# Editing a nanobody against an archaeal DUF3303 protein

The target is a DUF3303 domain-containing protein from Candidatus Bathyarchaeota archaeon.

Target sequence: MKWIAFWDMTPTDMDINLEKYKELLAAREKKDPRFPLKPLSDNYAFPGEYRGFILYGDETTDEQLMNIAYHFKDTMNWTFEPIVTAAKTIEAYMKMKK

Starting nanobody, numbered sequentially along the chain: QVQLVESGGGSVQAGGSLRLSCAASGSTSSLKRMGWFRQAPGKEREGVAALNRVLDLTYYANSVKGRFTVSLDNAKNTVYLQMNSLKPEDTALYYCAATESFAGLYLDPEDYDYWGQGTQVTVSA

Here is the predicted structure of the unmutated complex.
Amino acid sequence: MKWIAFWDMTPTDMDINLEKYKELLAAREKKDPRFPLKPLSDNYAFPGEYRGFILYGDETTDEQLMNIAYHFKDTMNWTFEPIVTAAKTIEAYMKMKK
Amino acid sequence: QVQLVESGGGSVQAGGSLRLSCAASGSTSSLKRMGWFRQAPGKEREGVAALNRVLDLTYYANSVKGRFTVSLDNAKNTVYLQMNSLKPEDTALYYCAATESFAGLYLDPEDYDYWGQGTQVTVSA
């Protein structure tokens, strides 16, 4: 299961969230199993907003995603949505039509 | 496009010091991470030291921590590796590398896009 992870914060939390992000990067470099080793994509921000998204691959567990969210508790809102390729959705549709 | 040119390699006795330089040219404002890698004969390329220009973070391999220092001169677009207390096991071809991405590990060569040609460091007993 692949995921899209949206993050969203108030502007006043930017500095504290940058410090928390540095902690996450350090943990990732040490291969801390509480967190995904690396994302499937770069971290993207929407221009002019204090929100963005990042993709996680099949190796990422739901526990690891929750650990990211709670690492940023009090200062950032996270939404995790499962994603699949459009080809996979079309294949499933075609199988059910039969 | 980014071009990376290393310099400052050479031969030194154990306990000595060298300073490597990596001059970056081209679209250098897009670079987010830069680092030093090394490859000894018969071994795989390994991460030595790296920095994140945006977050002002540095990372070191355990084998060099406390002996090597990575730094950046933004005005010259130049990354330095100060190598102190050199050991024979530090003998390798040293590469500069850079990337435009935050994704991946800092000391993993697969996570870097641009590479220099390398500069030889030889440490004799």

All structures and binding effects here are computed, so experiments could show something different.

## Mutant 1

Problem: The binder edits are L to Y at position 57 and Y to L at 59 in CDR2, with G to A at 104 and L to Y at 105 in CDR3. L57 rests on target K22, Y59 on E29, and L105 on R28, E29 and L37, while G104 grazes R28 and K38. Would this mutant beat the reference, initially the starting design?

Solution: Probably not; it is predicted to fall short. No reliable binding pose emerges, so no single edit can be blamed.

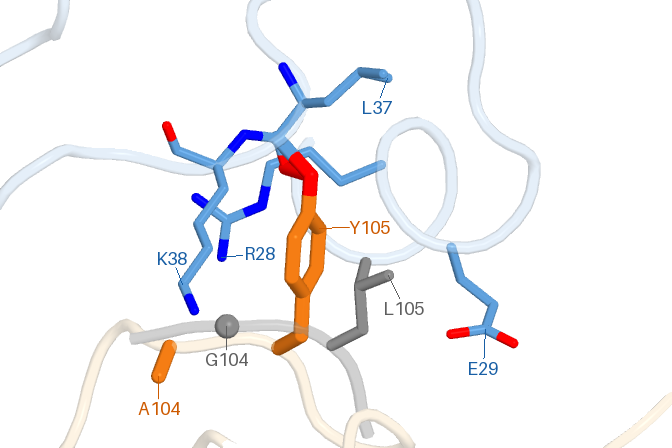
L105Y and G104A near target R28, E29, L37 and K38, with old side chains gray, new ones orange and target residues blue. Dashes in these pictures mark polar contacts in a single prediction; a bond that most other predictions lack is treated as absent in the text.

## Mutant 2

Problem: The edits are L to M at position 57 and E to S at 100. L57 touches target K22, while E100, in CDR3, has no steady partner. Which binds more strongly, mutant or reference?

Solution: The mutant is predicted to be stronger and becomes the reference. M57 reaches target L25 as well as K22, S100 brushes D42, and binder L55 gains a backbone hydrogen bond to K22. Flexible methionine may suit the target helix, and removing an acid near D42 may also help.

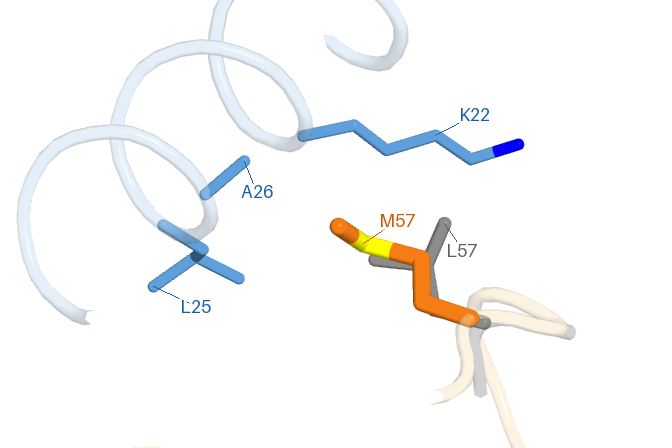
L57M with target K22, L25 and A26.

## Mutant 3

Problem: CDR3 takes S to G at position 101, F to Y at 102, Y to L at 106 and L to Y at 107. S101 grazes target D42. F102 lies against Y21 and makes a backbone hydrogen bond to D42, as Y106 and L107 do to E29. Does affinity improve?

Solution: No, predicted affinity is far poorer. The binder cannot be placed with confidence, which leaves the cause open.

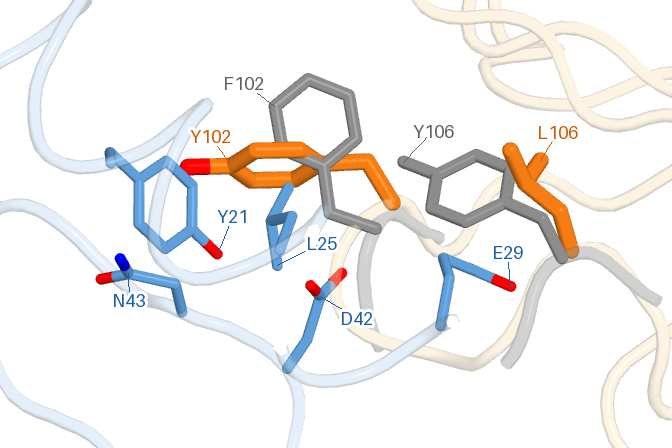
F102Y and Y106L with target Y21, L25, E29, D42 and N43.

## Mutant 4

Problem: The edits are Y to D at position 59 and G to Y at 104. Y59 leans on target E29, and G104 skims K38 and P39. Is binding increased, decreased or unchanged?

Solution: Decreased, by prediction. Y104 settles against target P39, S41 and D42, hydrogen-bonding to the D42 backbone, and binder E110 pairs with K38. However, D59 puts a negative charge beside target E29, and binder L107 loses its bond there. Repulsion may outweigh the gains.

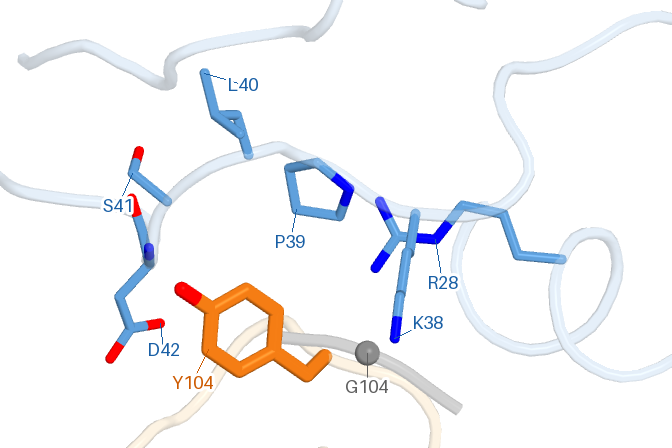
G104Y with target R28 and K38 through D42.

## Mutant 5

Problem: The edit is Y to L at position 106, which makes a backbone hydrogen bond to target E29. Would this mutant beat the reference?

Solution: Most likely, yes, according to the model, and it becomes the reference. The bond survives, while binder M57 gains contact with target A26, F102 with N43, and A103 with D42. The smaller side chain may let both loops sit closer.

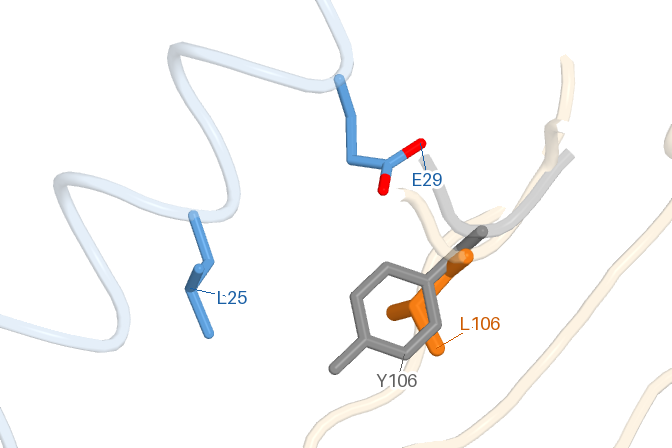
Y106L with target L25 and E29.

## Mutant 6

Problem: The edit is F to Y at position 102. F102 touches target Y21 and N43, with a backbone hydrogen bond to D42. Which ranks higher for binding?

Solution: The reference is predicted to bind far more strongly. Y102 keeps the packing but loses the hydrogen bond. Its added hydroxyl may shift the loop in this setting, though the contacts hardly explain so large a drop.

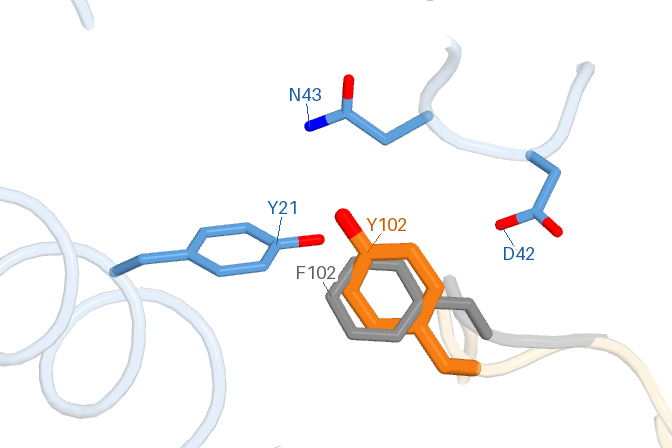
F102Y with target Y21, D42 and N43.

## Mutant 7

Problem: The edit is D to T at position 56, a CDR2 residue with no lasting target contact. Does it give better affinity?

Solution: No, computed affinity is about equal, and the edit is not kept. T56 finds no partner either, so the charge here seems to matter little.

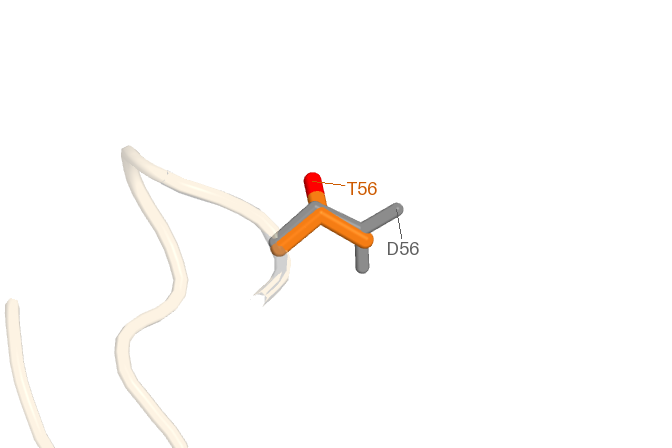
D56T, with no target residue close enough to draw.

## Mutant 8

Problem: The edit is A to H at position 103 in CDR3. A103 sits against target D42 and N43, with a backbone hydrogen bond to D42. How is the effect on binding classified?

Solution: Essentially unchanged in the model, so the reference stays. H103 keeps only its packing on D42. Binder F102 loses its links to D42 and N43, while Y59 gains target A26. Bulk alone appears to add nothing here.

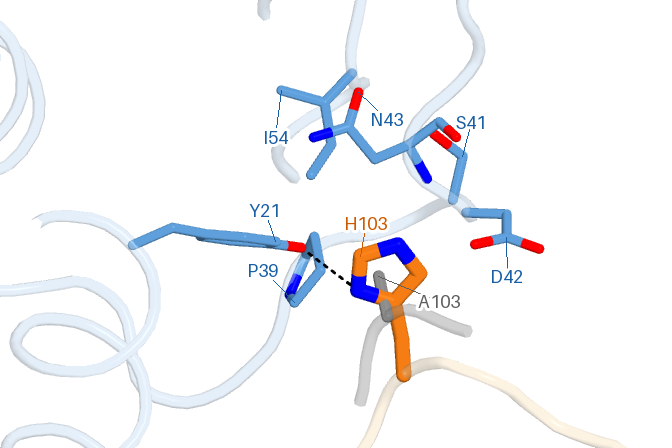
A103H with target Y21, P39, S41, D42, N43 and I54.

## Mutant 9

Problem: The edits are N to R at position 52 in CDR2, T to S at 99 in CDR3, F to Y at 102 and A to E at 103. N52 and T99 have no steady partners. F102 touches target Y21, and both F102 and A103 contact D42 and N43. Would this mutant outdo the reference?

Solution: Most likely, yes; predicted binding improves, and all four edits carry forward. R52 lies on target L25 and forms a salt bridge with E29. E103 fits among target Y21, P39, D42, N43 and I54, hydrogen-bonding to Y21 and forming a salt bridge with R28. These charge pairs plausibly outweigh placing E103 near acidic D42.

S99 remains without a partner. Y102, costly alone in mutant 6, now keeps its backbone bond to D42, so its effect may depend on its neighbours.

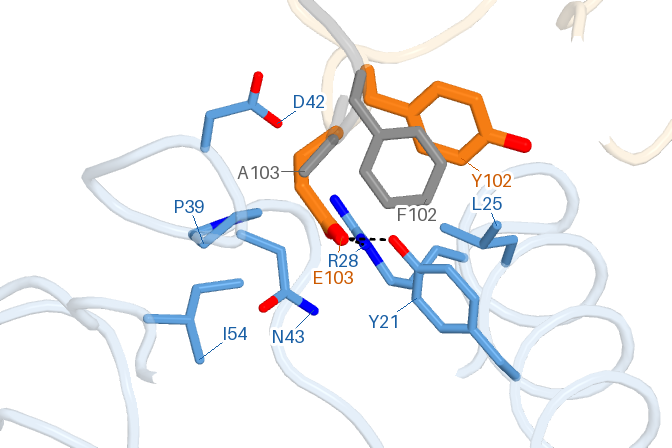
A103E and F102Y with target Y21, L25, R28, P39, D42, N43 and I54.

## Mutant 10

Problem: The edit is V to S at position 54 in CDR2, where valine has no steady target contact. Which binds more strongly, mutant or reference?

Solution: The mutant appears stronger in the model and becomes the reference. S54 has no partner either, so the effect is probably indirect. Binder L55 trades packing on target Y21 and K22 for a backbone hydrogen bond to K22, and binder S101 bonds to D42 as Y102 lets go.

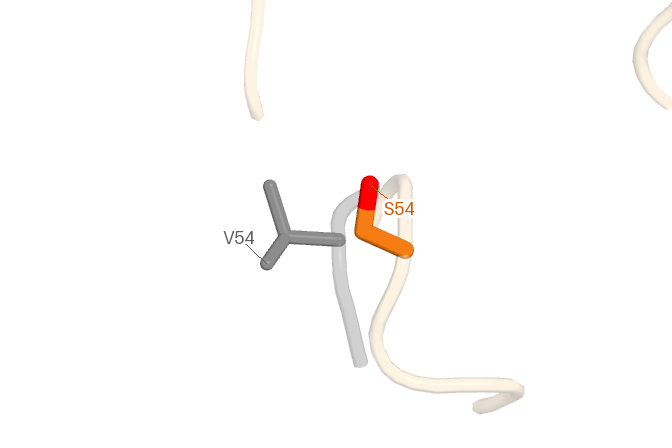
V54S, with no target residue near enough to show.

## Mutant 11

Problem: The edits are M to I at position 57, S to Y at 100, Y to I at 102 and E to Y at 103. M57 covers target K22, L25 and A26, S100 brushes D42, Y102 rests on Y21, and E103 pairs with R28. Is affinity better?

Solution: No, it is predicted to be far poorer, with no trustworthy pose. Losing the E103 salt bridge is one possible cause among several.

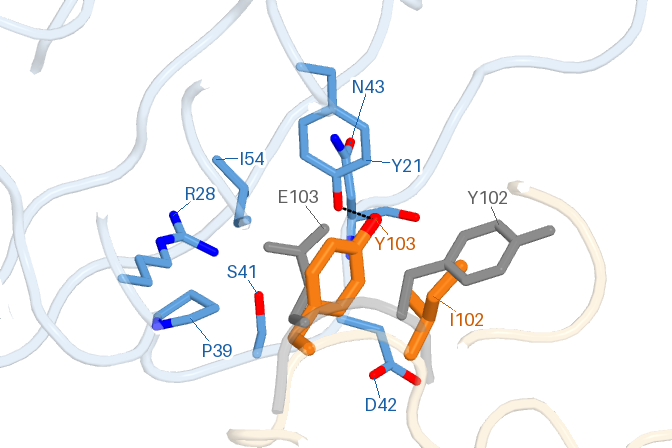
E103Y and Y102I with target Y21, R28, P39, S41, D42, N43 and I54.

## Mutant 12

Problem: The edit is E to Q at position 103. E103 hydrogen-bonds to target Y21 and forms a salt bridge with R28, close to D42. Is binding increased, decreased or unchanged?

Solution: Greatly decreased, by prediction. Q103 hydrogen-bonds to Y21 and R28, but the salt bridge is gone, along with packing on Y21 and N43 and binder S101's bond to D42. Glutamine has nearly the same shape, so the negative charge is probably what counts.

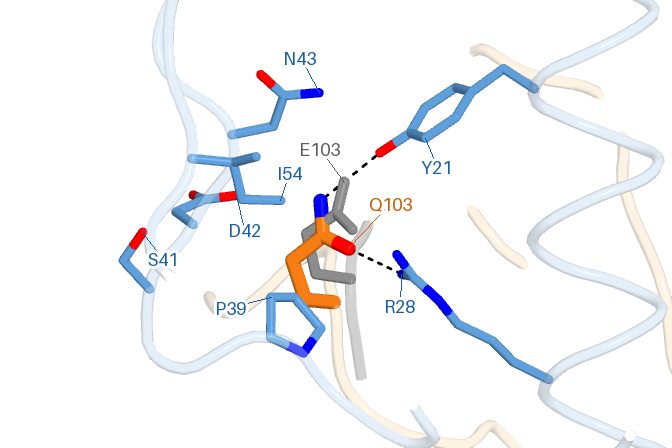
E103Q with target Y21, R28, P39, S41, D42, N43 and I54.

## Mutant 13

Problem: The edit is R to Y at position 52. R52 lies along target L25 and pairs with E29. Would this mutant beat the reference?

Solution: Probably not; its computed binding falls short. Y52 still touches L25 but cannot form the salt bridge, and binder M57 slips off L25. A positive charge seems to suit this spot better than a ring.

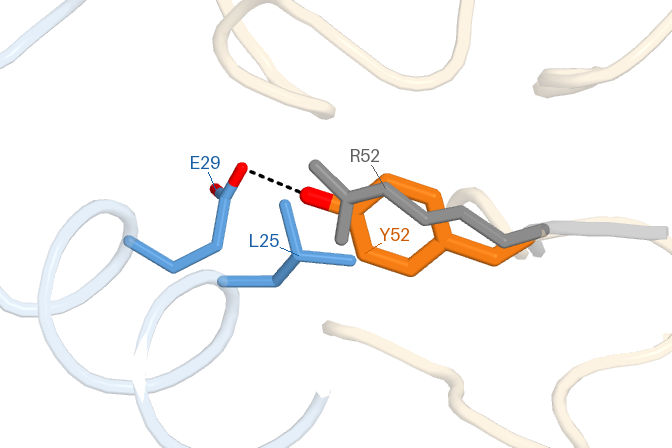
R52Y with target L25 and E29.

## Mutant 14

Problem: The edit is S to P at position 100, which only grazes target D42. Which ranks higher for binding?

Solution: Neither; they look equivalent in the model, so serine stays. P100 grazes D42 too, and the loop apparently tolerates its rigidity.

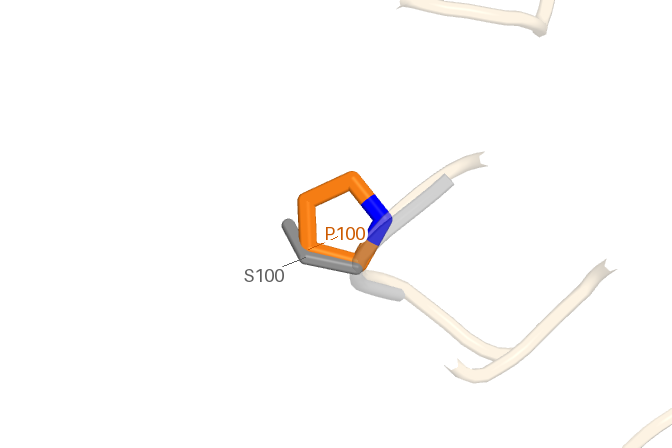
S100P, with no target residue close enough to draw.

## Mutant 15

Problem: The edits are E to A at position 103 and D to N at 111, both in CDR3. E103 forms a salt bridge with target R28, and D111 with K38. Does affinity improve?

Solution: No, predicted affinity is far poorer, and no dependable pose is found. Removing both acids probably costs both bridges, though the share of D111 is not isolated.

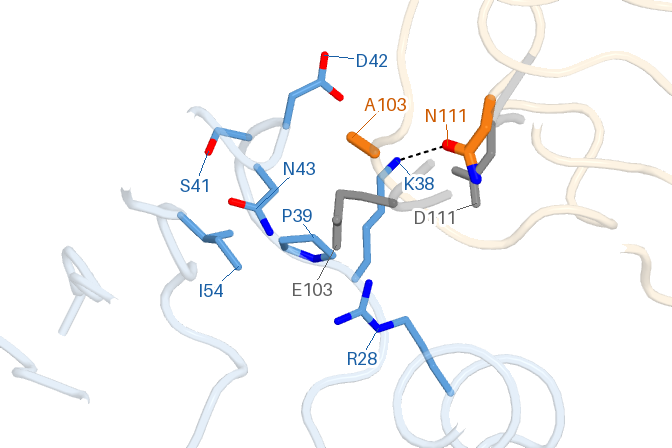
E103A and D111N with target R28, K38, P39, S41, D42, N43 and I54.

## Mutant 16

Problem: The edits are L to R at position 105 and L to Y at 106. L105 nestles against target R28, E29 and L37, while L106 touches E29 and makes a backbone hydrogen bond to it. How is the effect on binding classified?

Solution: Sharply decreased in the model, with the pose left uncertain. Arginine may be repelled by target R28, and restoring tyrosine undoes the edit that helped in mutant 5.

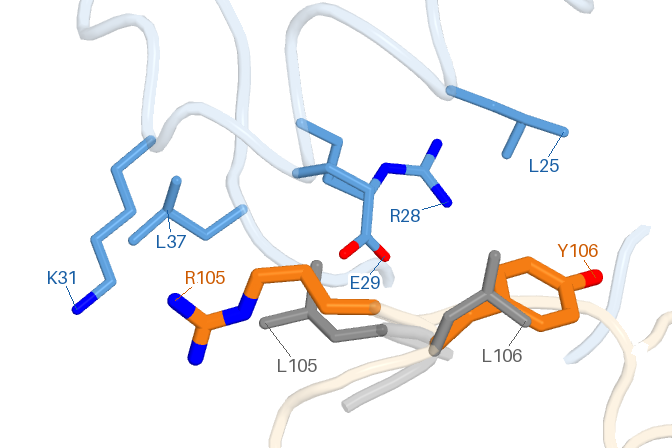
L105R and L106Y with target L25, R28, E29, K31 and L37.

## Mutant 17

Problem: The edit is S to G at position 100, again beside target D42. Would this mutant outdo the reference?

Solution: Probably not; they are predicted to be even, and serine stays. G100 still skims D42, and binder L105 picks up target K38. As with proline, the serine hydroxyl seems dispensable.

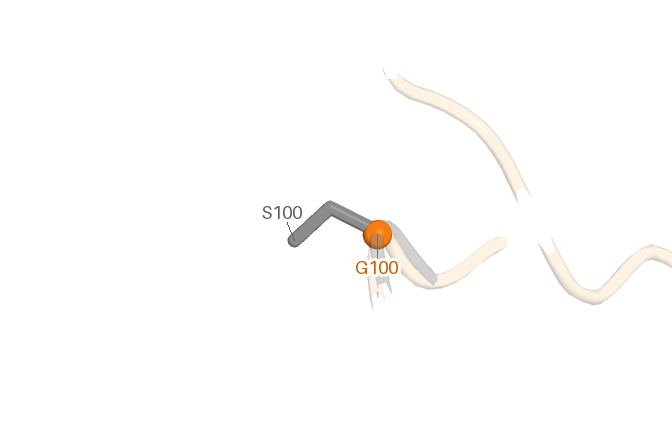
S100G, with no target residue near enough to show.

## Mutant 18

Problem: The edit is M to L at position 57. M57 spans target K22, L25 and A26. Which binds more strongly, mutant or reference?

Solution: The reference, by a large predicted margin. L57 keeps K22 and L25 but misses A26. Binder L55 swaps its bond to K22 for packing, and the bond to D42 moves from S101 to Y102. Unbranched methionine probably follows the helix better, consistent with mutant 2.

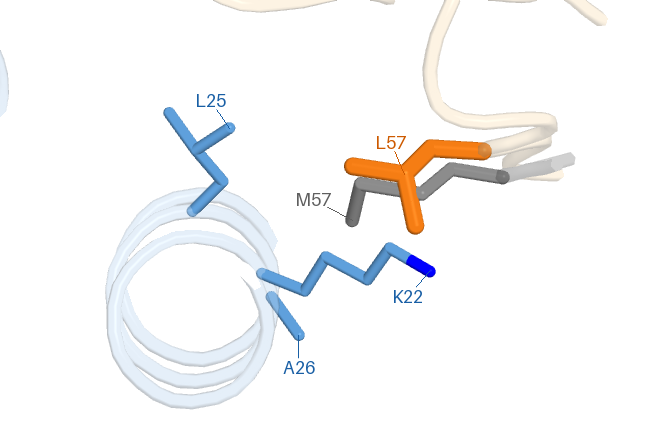
M57L with target K22, L25 and A26.

## The final design

Mutant 10 is the best overall, predicted to bind far better than the start and with a confident interface. It carries N52R, V54S, L57M, T99S, E100S, F102Y, A103E and Y106L.

Final sequence: QVQLVESGGGSVQAGGSLRLSCAASGSTSSLKRMGWFRQAPGKEREGVAALRRSLDMTYYANSVKGRFTVSLDNAKNTVYLQMNSLKPEDTALYYCAASSSYEGLLLDPEDYDYWGQGTQVTVSA

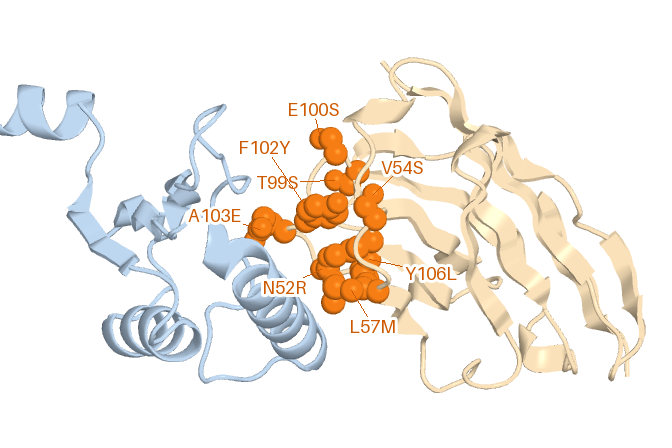
The final complex, with the target pale blue, the binder pale orange and side chains that differ from the start as orange spheres.

## What this target wants

The predictions favor complementary charges: binder E103 against target R28, R52 against E29, and the acids D108 and D111 toward K38. Single edits support the charges at 103 and 52, most strongly at 103.

Along the target helix, they favor methionine at binder position 57 and leucine over tyrosine at 106. Binder Y59 on target E29, L105 on R28, E29 and L37, and an aromatic ring at 102 on Y21 complete the packing, though tyrosine at 102 is accepted only alongside other edits. Serine at 54 appears to help indirectly, while 56 accepts threonine and 100 accepts proline or glycine.

The predictions argue against neutralizing E103 or R52 and against returning to leucine at 57. Less certainly, since these edits come only in combinations, they disfavor an acid at 59 and tyrosine or arginine at 105.